# Fitting a nanobody to the loops of a C-deglycosylation enzyme

How does a binder grip a surface made mostly of loops, where oily side chains lie among charges and backbone groups that need polar partners? This site on the beta subunit of a C-deglycosylation enzyme from Intrasporangiaceae poses that problem. All structures and outcomes here are computed predictions, untested by experiment.

Target: MGWELREDALGAAPRGFSLRVGLPWMRSLPLSCVLQLAVTIDGRRLSDTDLRVRLHGLERSLTELAASTEWWFVQDRLVVTGPLDVCHGREHEVEVSMQLLLPYLSAGPGQAAVLPFQLRRRLRLGDSTHPGTFRDVS

Starting nanobody: EVQLQESGGGLVQAGGSLRLSCAASGSTISDKDMGWYRQAPGKQREVVAVINDEGRTFYVDSVKGRFTISRDNAKNTVYLQMNSLKPEDTAVYYCNVLKDFGEPPSEWGKGTLVTVSS

This is the structural model for those sequences.
């Protein structure tokens, strides 16, 4: 849990929030394997059309993920942005849900595994940095 | 080429426990991600639990909190501890190695039958 949504995952963006999300799987995946990505903050689910996703400097809408050729590596953080203001010094209840297409788990020919993942954490909006420190949870 | 042998299945009453073993030979599995799968009568084989080479685990929701996957690399073996068994857990259980993206899975072994009576 902690490595997918680190303590400093929630940040400010010019017109709302940014949220850094670690891959909730143990192997790198193409972005085209990320399905039904959703973000909820303090019980308010962001509209799919309001969300933007950035990886390796390239920003795209949710509908553009299926055509992406980029890989989400296990060290990467996917940056999700949206138009909801968050308050400094307050904890926010953050939920990220997605389905992942996981070909690694195929149990037979032509069979694909699509599994749900839900990440939930209370996060503060802050600008503090913890260089060289990682929290690793299994 | 790795050979996998499942064992430990049997008949158990609901609420009971079983421990499955997946013994590997022909190659070490210490650097492999391993999975347990099951196939119930008339259904497709499905993933149950996964463990990576560093010990990180994943469970499907239907078994979370009841099943525990573990590994003993010195014995080249993966385990599935199944507690609080339910009739819907009745299936043939298989282990296998998770392959790289786009590769087919390894050949399946015979599996081990688990029958949970009500």

Numbering is sequential along each chain, without an antibody scheme. Of the nanobody's three binding loops, CDR1 initially meets target Arg27, CDR2 covers target Trp25 and Met26, and CDR3 reaches target Pro103 and Tyr104. Each mutant is built on and compared with the reference, the best design so far.

## The CDR2 and CDR3 faces

Do N52M and K99G together favour binding or disfavour it?

Prediction: They favour it, and this mutant becomes the reference. In CDR2, Met52 keeps asparagine's contact with target Met26 and adds Trp25, a plausible partner for a nonpolar chain. In CDR3, positions 98 and 99 lose their backbone hydrogen bonds to target Arg27, while binder Pro104 gains target Ser106 and Ala107. Neither replacement can be credited alone.

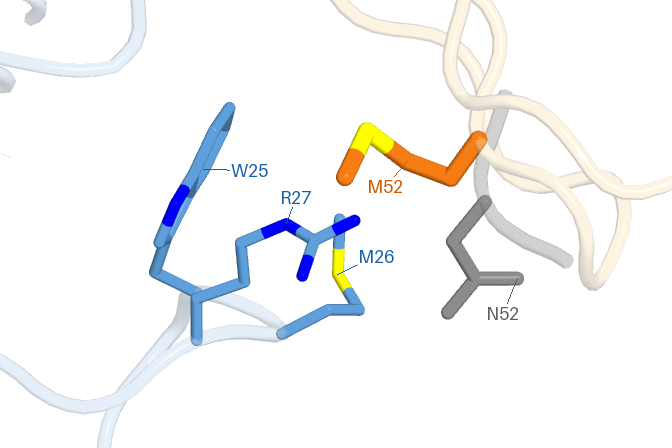
N52M, with the old side chain gray, the new one orange, and target Trp25, Met26 and Arg27 blue. In every panel, a dashed line is a polar contact in that particular model; a bond that most other predictions lack is treated as absent in the text.

How would binding shift with M52S, F101Y and P104L?

Prediction: It would probably strengthen, so all three carry forward. Ser52 only grazes target Met26, and Tyr101 retains target Pro30, Trp71 and Pro103. Where proline lay against target residues 106 to 108, binder Leu104 reaches target Tyr104, Leu105, Gly110, Gln111 and Ala112. The nanobody moves: its framework Arg45 loses contacts, while its Tyr37 gains a hydrogen bond to the target's Ser106 backbone. Fuller packing along this target loop may explain the gain.

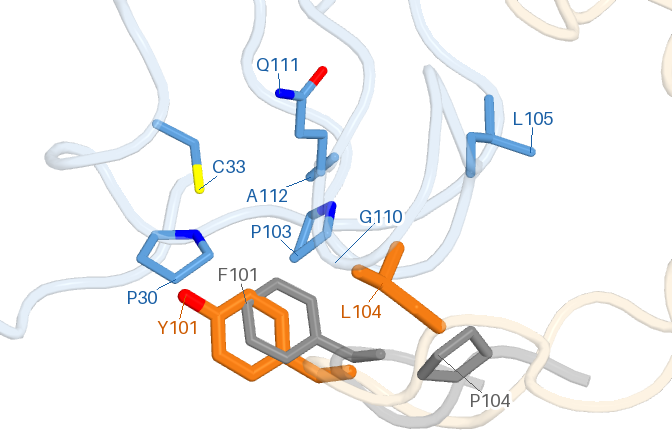
P104L and F101Y with target Pro30, Pro103, Leu105 and Gln111.

## CDR1 and the middle of CDR3

Would Y101L make this nanobody a worse binder or a better one?

Prediction: Far worse. Leucine keeps target Trp71 and Pro103 but misses Pro30, and binder Tyr37 loses its hydrogen bond. An aromatic ring probably spans this patch of target rings better.

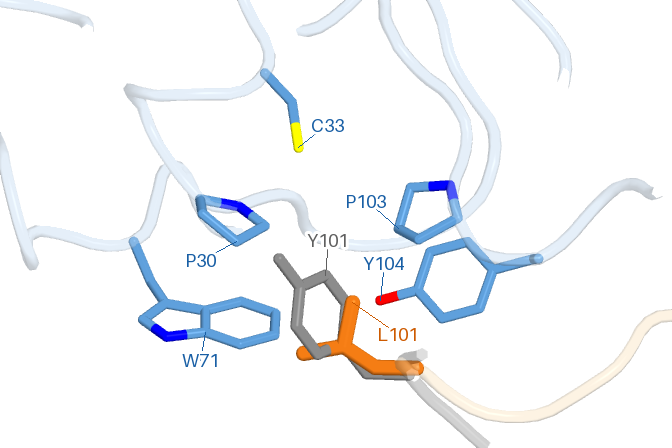
Y101L among target Pro30, Trp71 and Pro103.

With D33I and G102A, would the complex be more or less stable?

Prediction: Much less stable, with no reliable binding arrangement. Isoleucine cannot form the salt bridge that joins CDR1's Asp33 to target Arg27, and alanine may restrict CDR3 where glycine skims target Pro103 and Tyr104. Either could be responsible.

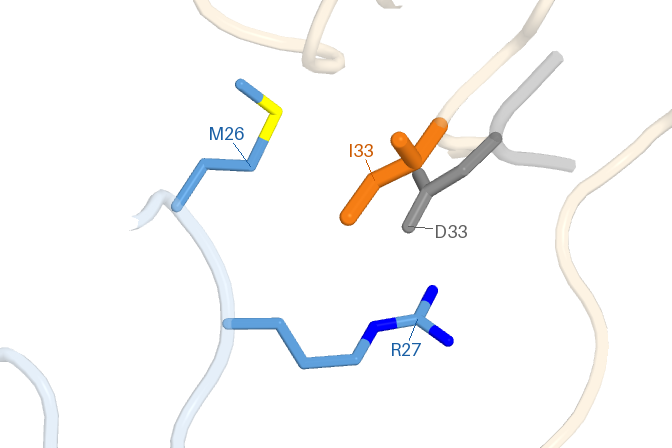
D33I beside target Met26 and Arg27.

Where does G102L belong: stronger binder, weaker binder or no change?

Prediction: Much weaker binder. Leucine rests against target Pro30 and Pro103, where glycine makes little contact, yet binder Tyr37 loses its hydrogen bond. CDR3 may need glycine's small size or backbone freedom more than the extra packing.

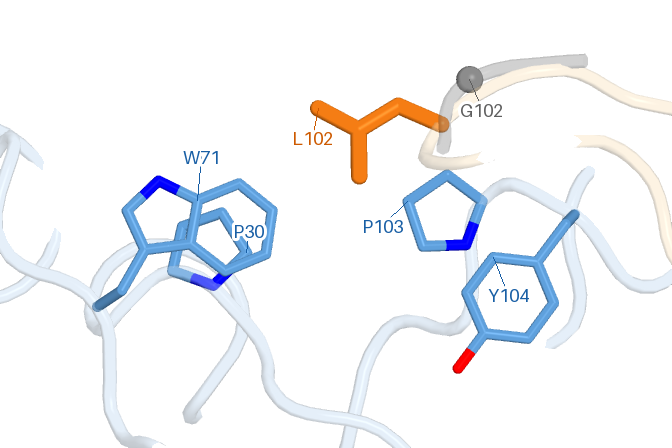
G102L near target Pro30, Pro103 and Tyr104.

True or false: Y101P, E103D and L104F together lower predicted binding?

Prediction: True, by a wide margin. Pro101 gives up target Pro30 and Trp71, while Asp103, like the glutamate before it, scarcely meets the target. Phe104 lies broadly along the target loop, and binder Gly102 gains a backbone hydrogen bond to target Pro103, but binder Tyr37 leaves target Ser106. Losing the aromatic ring at 101 may again contribute.

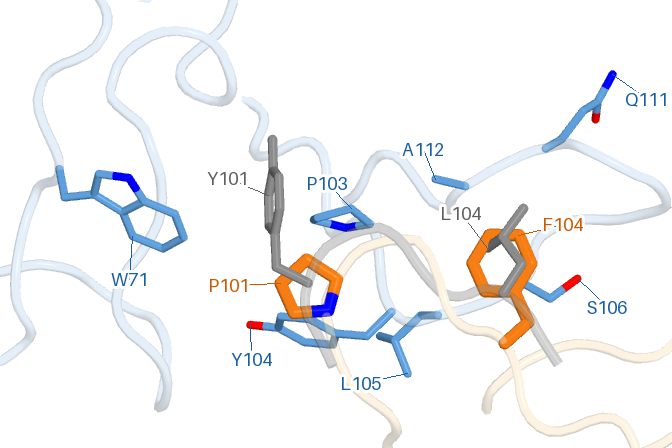
L104F and Y101P with target Trp71, Pro103, Tyr104 and Leu105.

Does L104V favour binding or disfavour it?

Prediction: It strongly disfavours it, leaving the nanobody's placement uncertain. Valine is nonpolar too, but shorter and branched nearer the backbone, so it probably cannot bridge from target Tyr104 to Ala112 as leucine does.

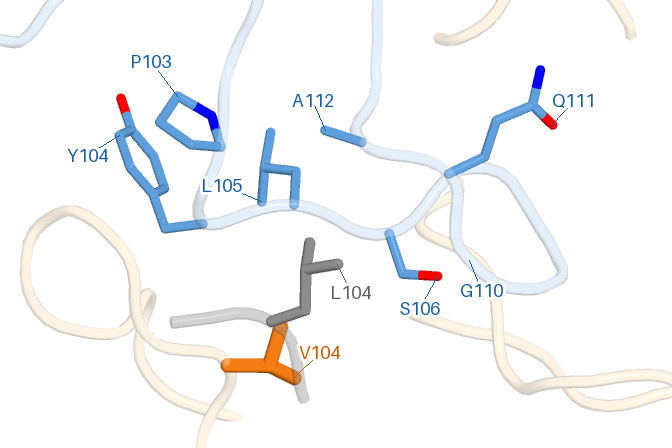
L104V facing target Tyr104, Leu105, Gln111 and Ala112.

How would binding shift if the nanobody took on G99A and L104N?

Prediction: It would likely weaken. Ala99 preserves the reference's backbone hydrogen bond to target Arg27, but Asn104 finds no lasting partner, and binder Tyr37 slips from target Ser106 to Ala107. Trading leucine for a polar amide is the likelier cause, though it is not isolated here.

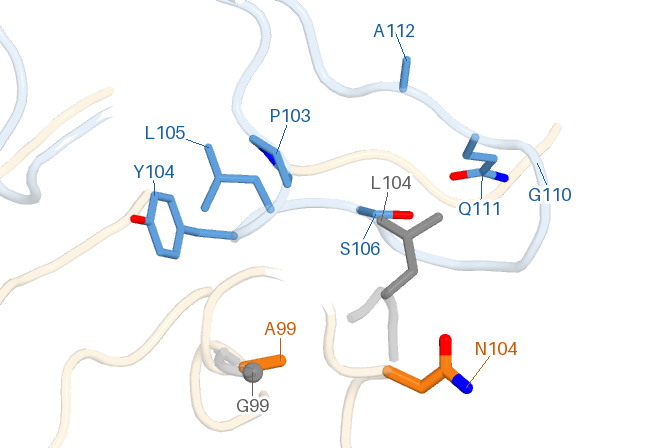
L104N and G99A with target Tyr104, Leu105 and Ser106.

## Around target Trp25, Arg27 and Leu105

Would F58Y and L104I make binding worse or better?

Prediction: Worse. In CDR2, Tyr58 keeps phenylalanine's contacts with target Trp25, Leu115 and Phe117. Ile104 touches target residues 104 to 106 but loses 110 to 112, and binder Tyr37 parts from target Ser106. The contacts suggest that isoleucine's branching fits less well.

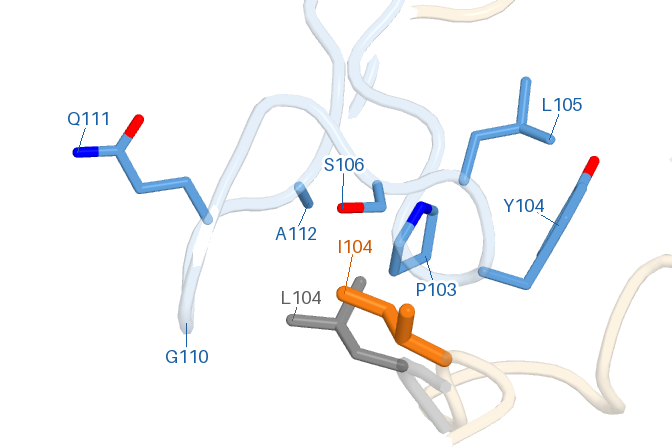
L104I beside target Leu105, Ser106, Gly110 and Ala112.

If L98R, L104D and P105S went in, would the complex be more or less stable?

Prediction: Far less stable, with no dependable structure. In the reference, both binder leucines lie against target Tyr104 and Leu105, and binder Pro105 meets target Ser106. Burying charges there is probably costly, and Arg98 might also repel target Arg27.

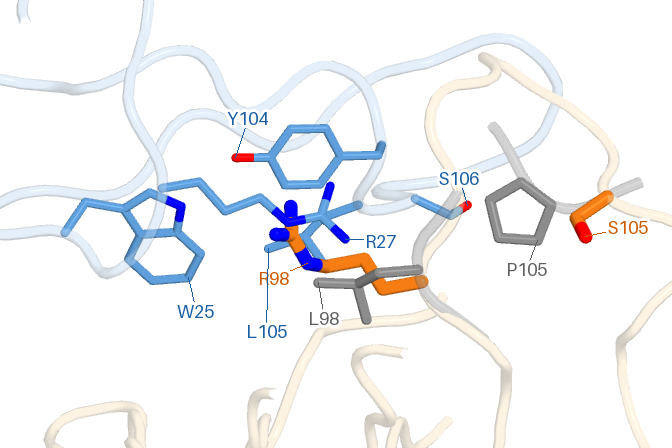
L98R and P105S laid onto the reference's pose, with target Arg27, Tyr104, Leu105 and Ser106.

Do V50R, G99L and P105A give a stronger binder, a weaker binder or no change?

Prediction: A much weaker binder, which cannot be placed with confidence. Arginine brings charge where Val50 nestles among target Trp25, Met26 and Leu105. Leu99 adds bulk near target Arg27, and Ala105 removes a proline that meets target Ser106. Their effects cannot be separated.

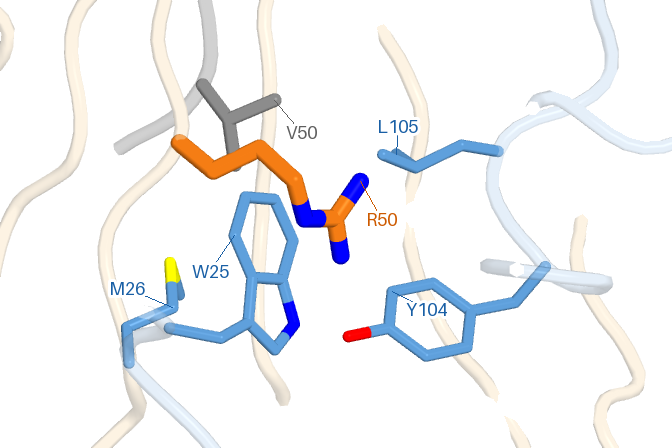
V50R among target Trp25, Met26 and Leu105.

True or false: with F58R, L98F and G99R, predicted binding falls below the reference's?

Prediction: True, far below, and no convincing complex emerges. Arg58 replaces the ring that covers target Trp25, Leu115 and Phe117. Phe98 may crowd leucine's space, while Arg99 puts a positive charge near target Arg27. Any of these could matter.

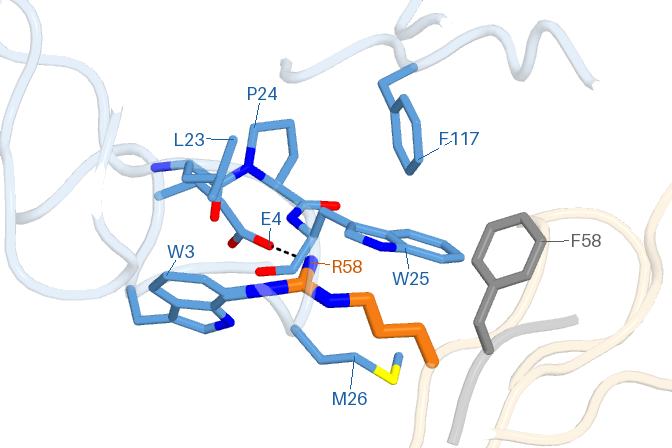
F58R near target Trp25, Met26 and Phe117.

Do R56S, L98R and G99R favour binding or disfavour it?

Prediction: They disfavour it heavily, and the binding geometry is unresolved. Serine probably cannot match Arg56's reach to target Trp3, Met26 and the Trp25 backbone. The two new arginines occupy positions that contact target Arg27 in the reference, so repulsion is plausible too.

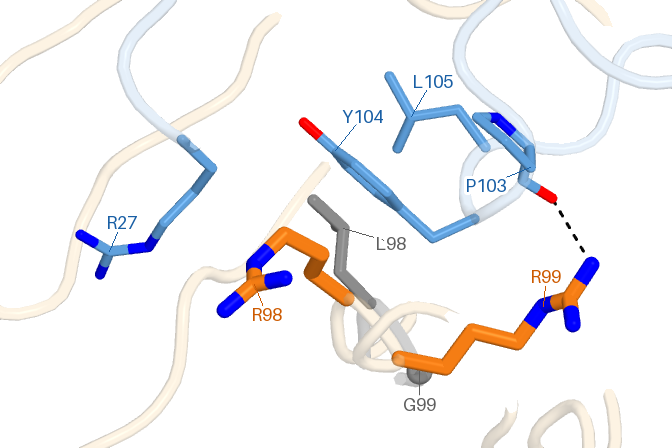
L98R and G99R with target Arg27, Tyr104 and Leu105.

How would binding shift with F58Y alone?

Prediction: It would probably strengthen, making this mutant the reference. Both rings contact target Trp25, Leu115 and Phe117, so the contacts do not explain the gain. The result does point to isoleucine as the liability in the earlier pairing of F58Y with L104I.

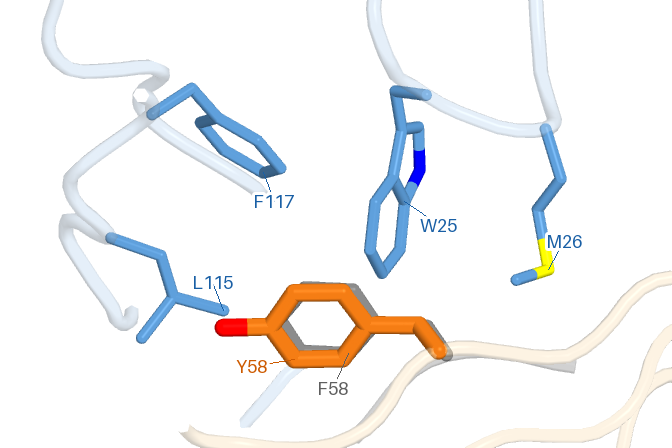
F58Y with target Trp25, Leu115 and Phe117.

## Around target Pro103 and Met26

Would Y101F and P104 restored through L104P make this binder worse or better?

Prediction: Worse. Phe101 exchanges target Trp71 for Tyr104, and Pro104 reaches only target Ser106 in place of leucine's broad patch. Binder Arg45 recovers its starting contacts as binder Tyr37 loses its hydrogen bond, suggesting that this CDR3 pair influences how the framework sits.

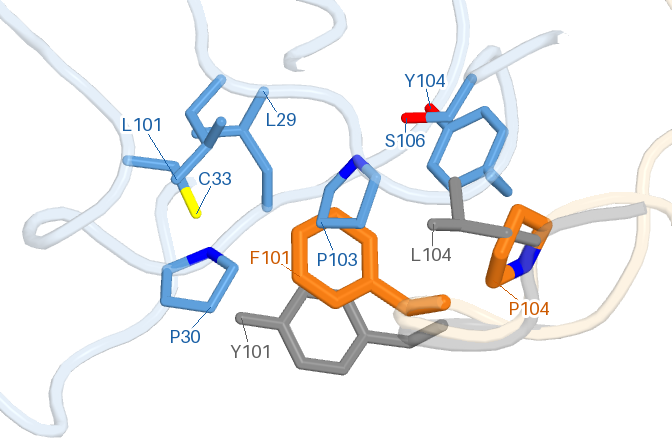
Y101F and L104P with target Pro30, Pro103, Tyr104 and Ser106.

With S52M, would the complex be more or less stable?

Prediction: Less stable. Methionine keeps serine's contact with target Met26 and adds Arg27, but binder Val50 loses target Trp25, binder Arg56 loses its salt bridge to target Glu4, and binder Tyr37 loses its hydrogen bond. The larger chain may disturb its neighbours here; its earlier success came against asparagine, alongside K99G and in a different pose.

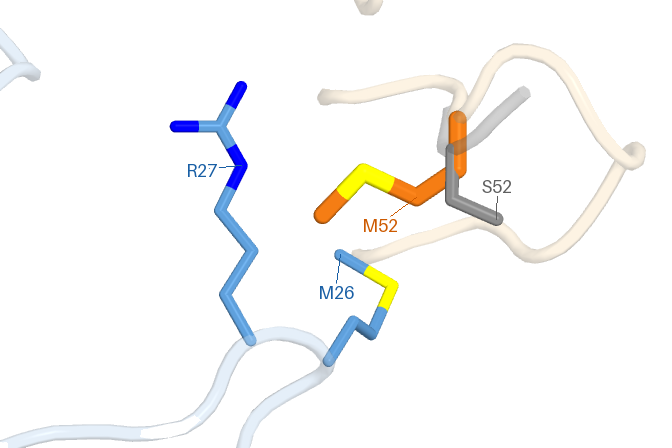
S52M beside target Met26 and Arg27.

## The whole interface

The best design is the mutant that adds F58Y alone. It carries N52S, F58Y, K99G, F101Y and P104L relative to the start, and is predicted to bind far better, with a confidently modelled interface.

Final nanobody: EVQLQESGGGLVQAGGSLRLSCAASGSTISDKDMGWYRQAPGKQREVVAVISDEGRTYYVDSVKGRFTISRDNAKNTVYLQMNSLKPEDTAVYYCNVLGDYGELPSEWGKGTLVTVSS

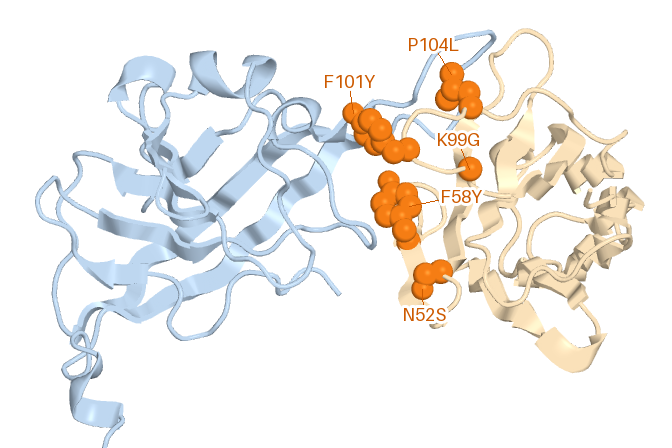
The final complex, with the target pale blue, the binder pale orange and side chains that differ from the start as orange spheres.

What does this target want from a binder?

The predictions favour closely fitted packing at three patches: binder Tyr58 on target Trp25, Leu115 and Phe117; an aromatic ring at binder 101 on target Pro30, Trp71 and Pro103; and binder Leu104 within the target loop running from Tyr104 to Ala112. They also favour small residues at binder 52 and 102. The best design keeps nonpolar Val50 and Leu98, holds target Arg27 through Asp33 and backbone hydrogen bonds from Leu98 and Gly99, and pairs its Arg56 with target Glu4 and its Tyr37 with the target's Ser106 backbone.

The predictions argue against shorter, differently branched or polar residues at binder 104. They also discourage removing binder Asp33 or placing arginine at 50, 58, 98 or 99, although that evidence comes only from combined replacements. Added bulk deserves caution even when it makes new contacts, especially if polar bonds elsewhere are lost.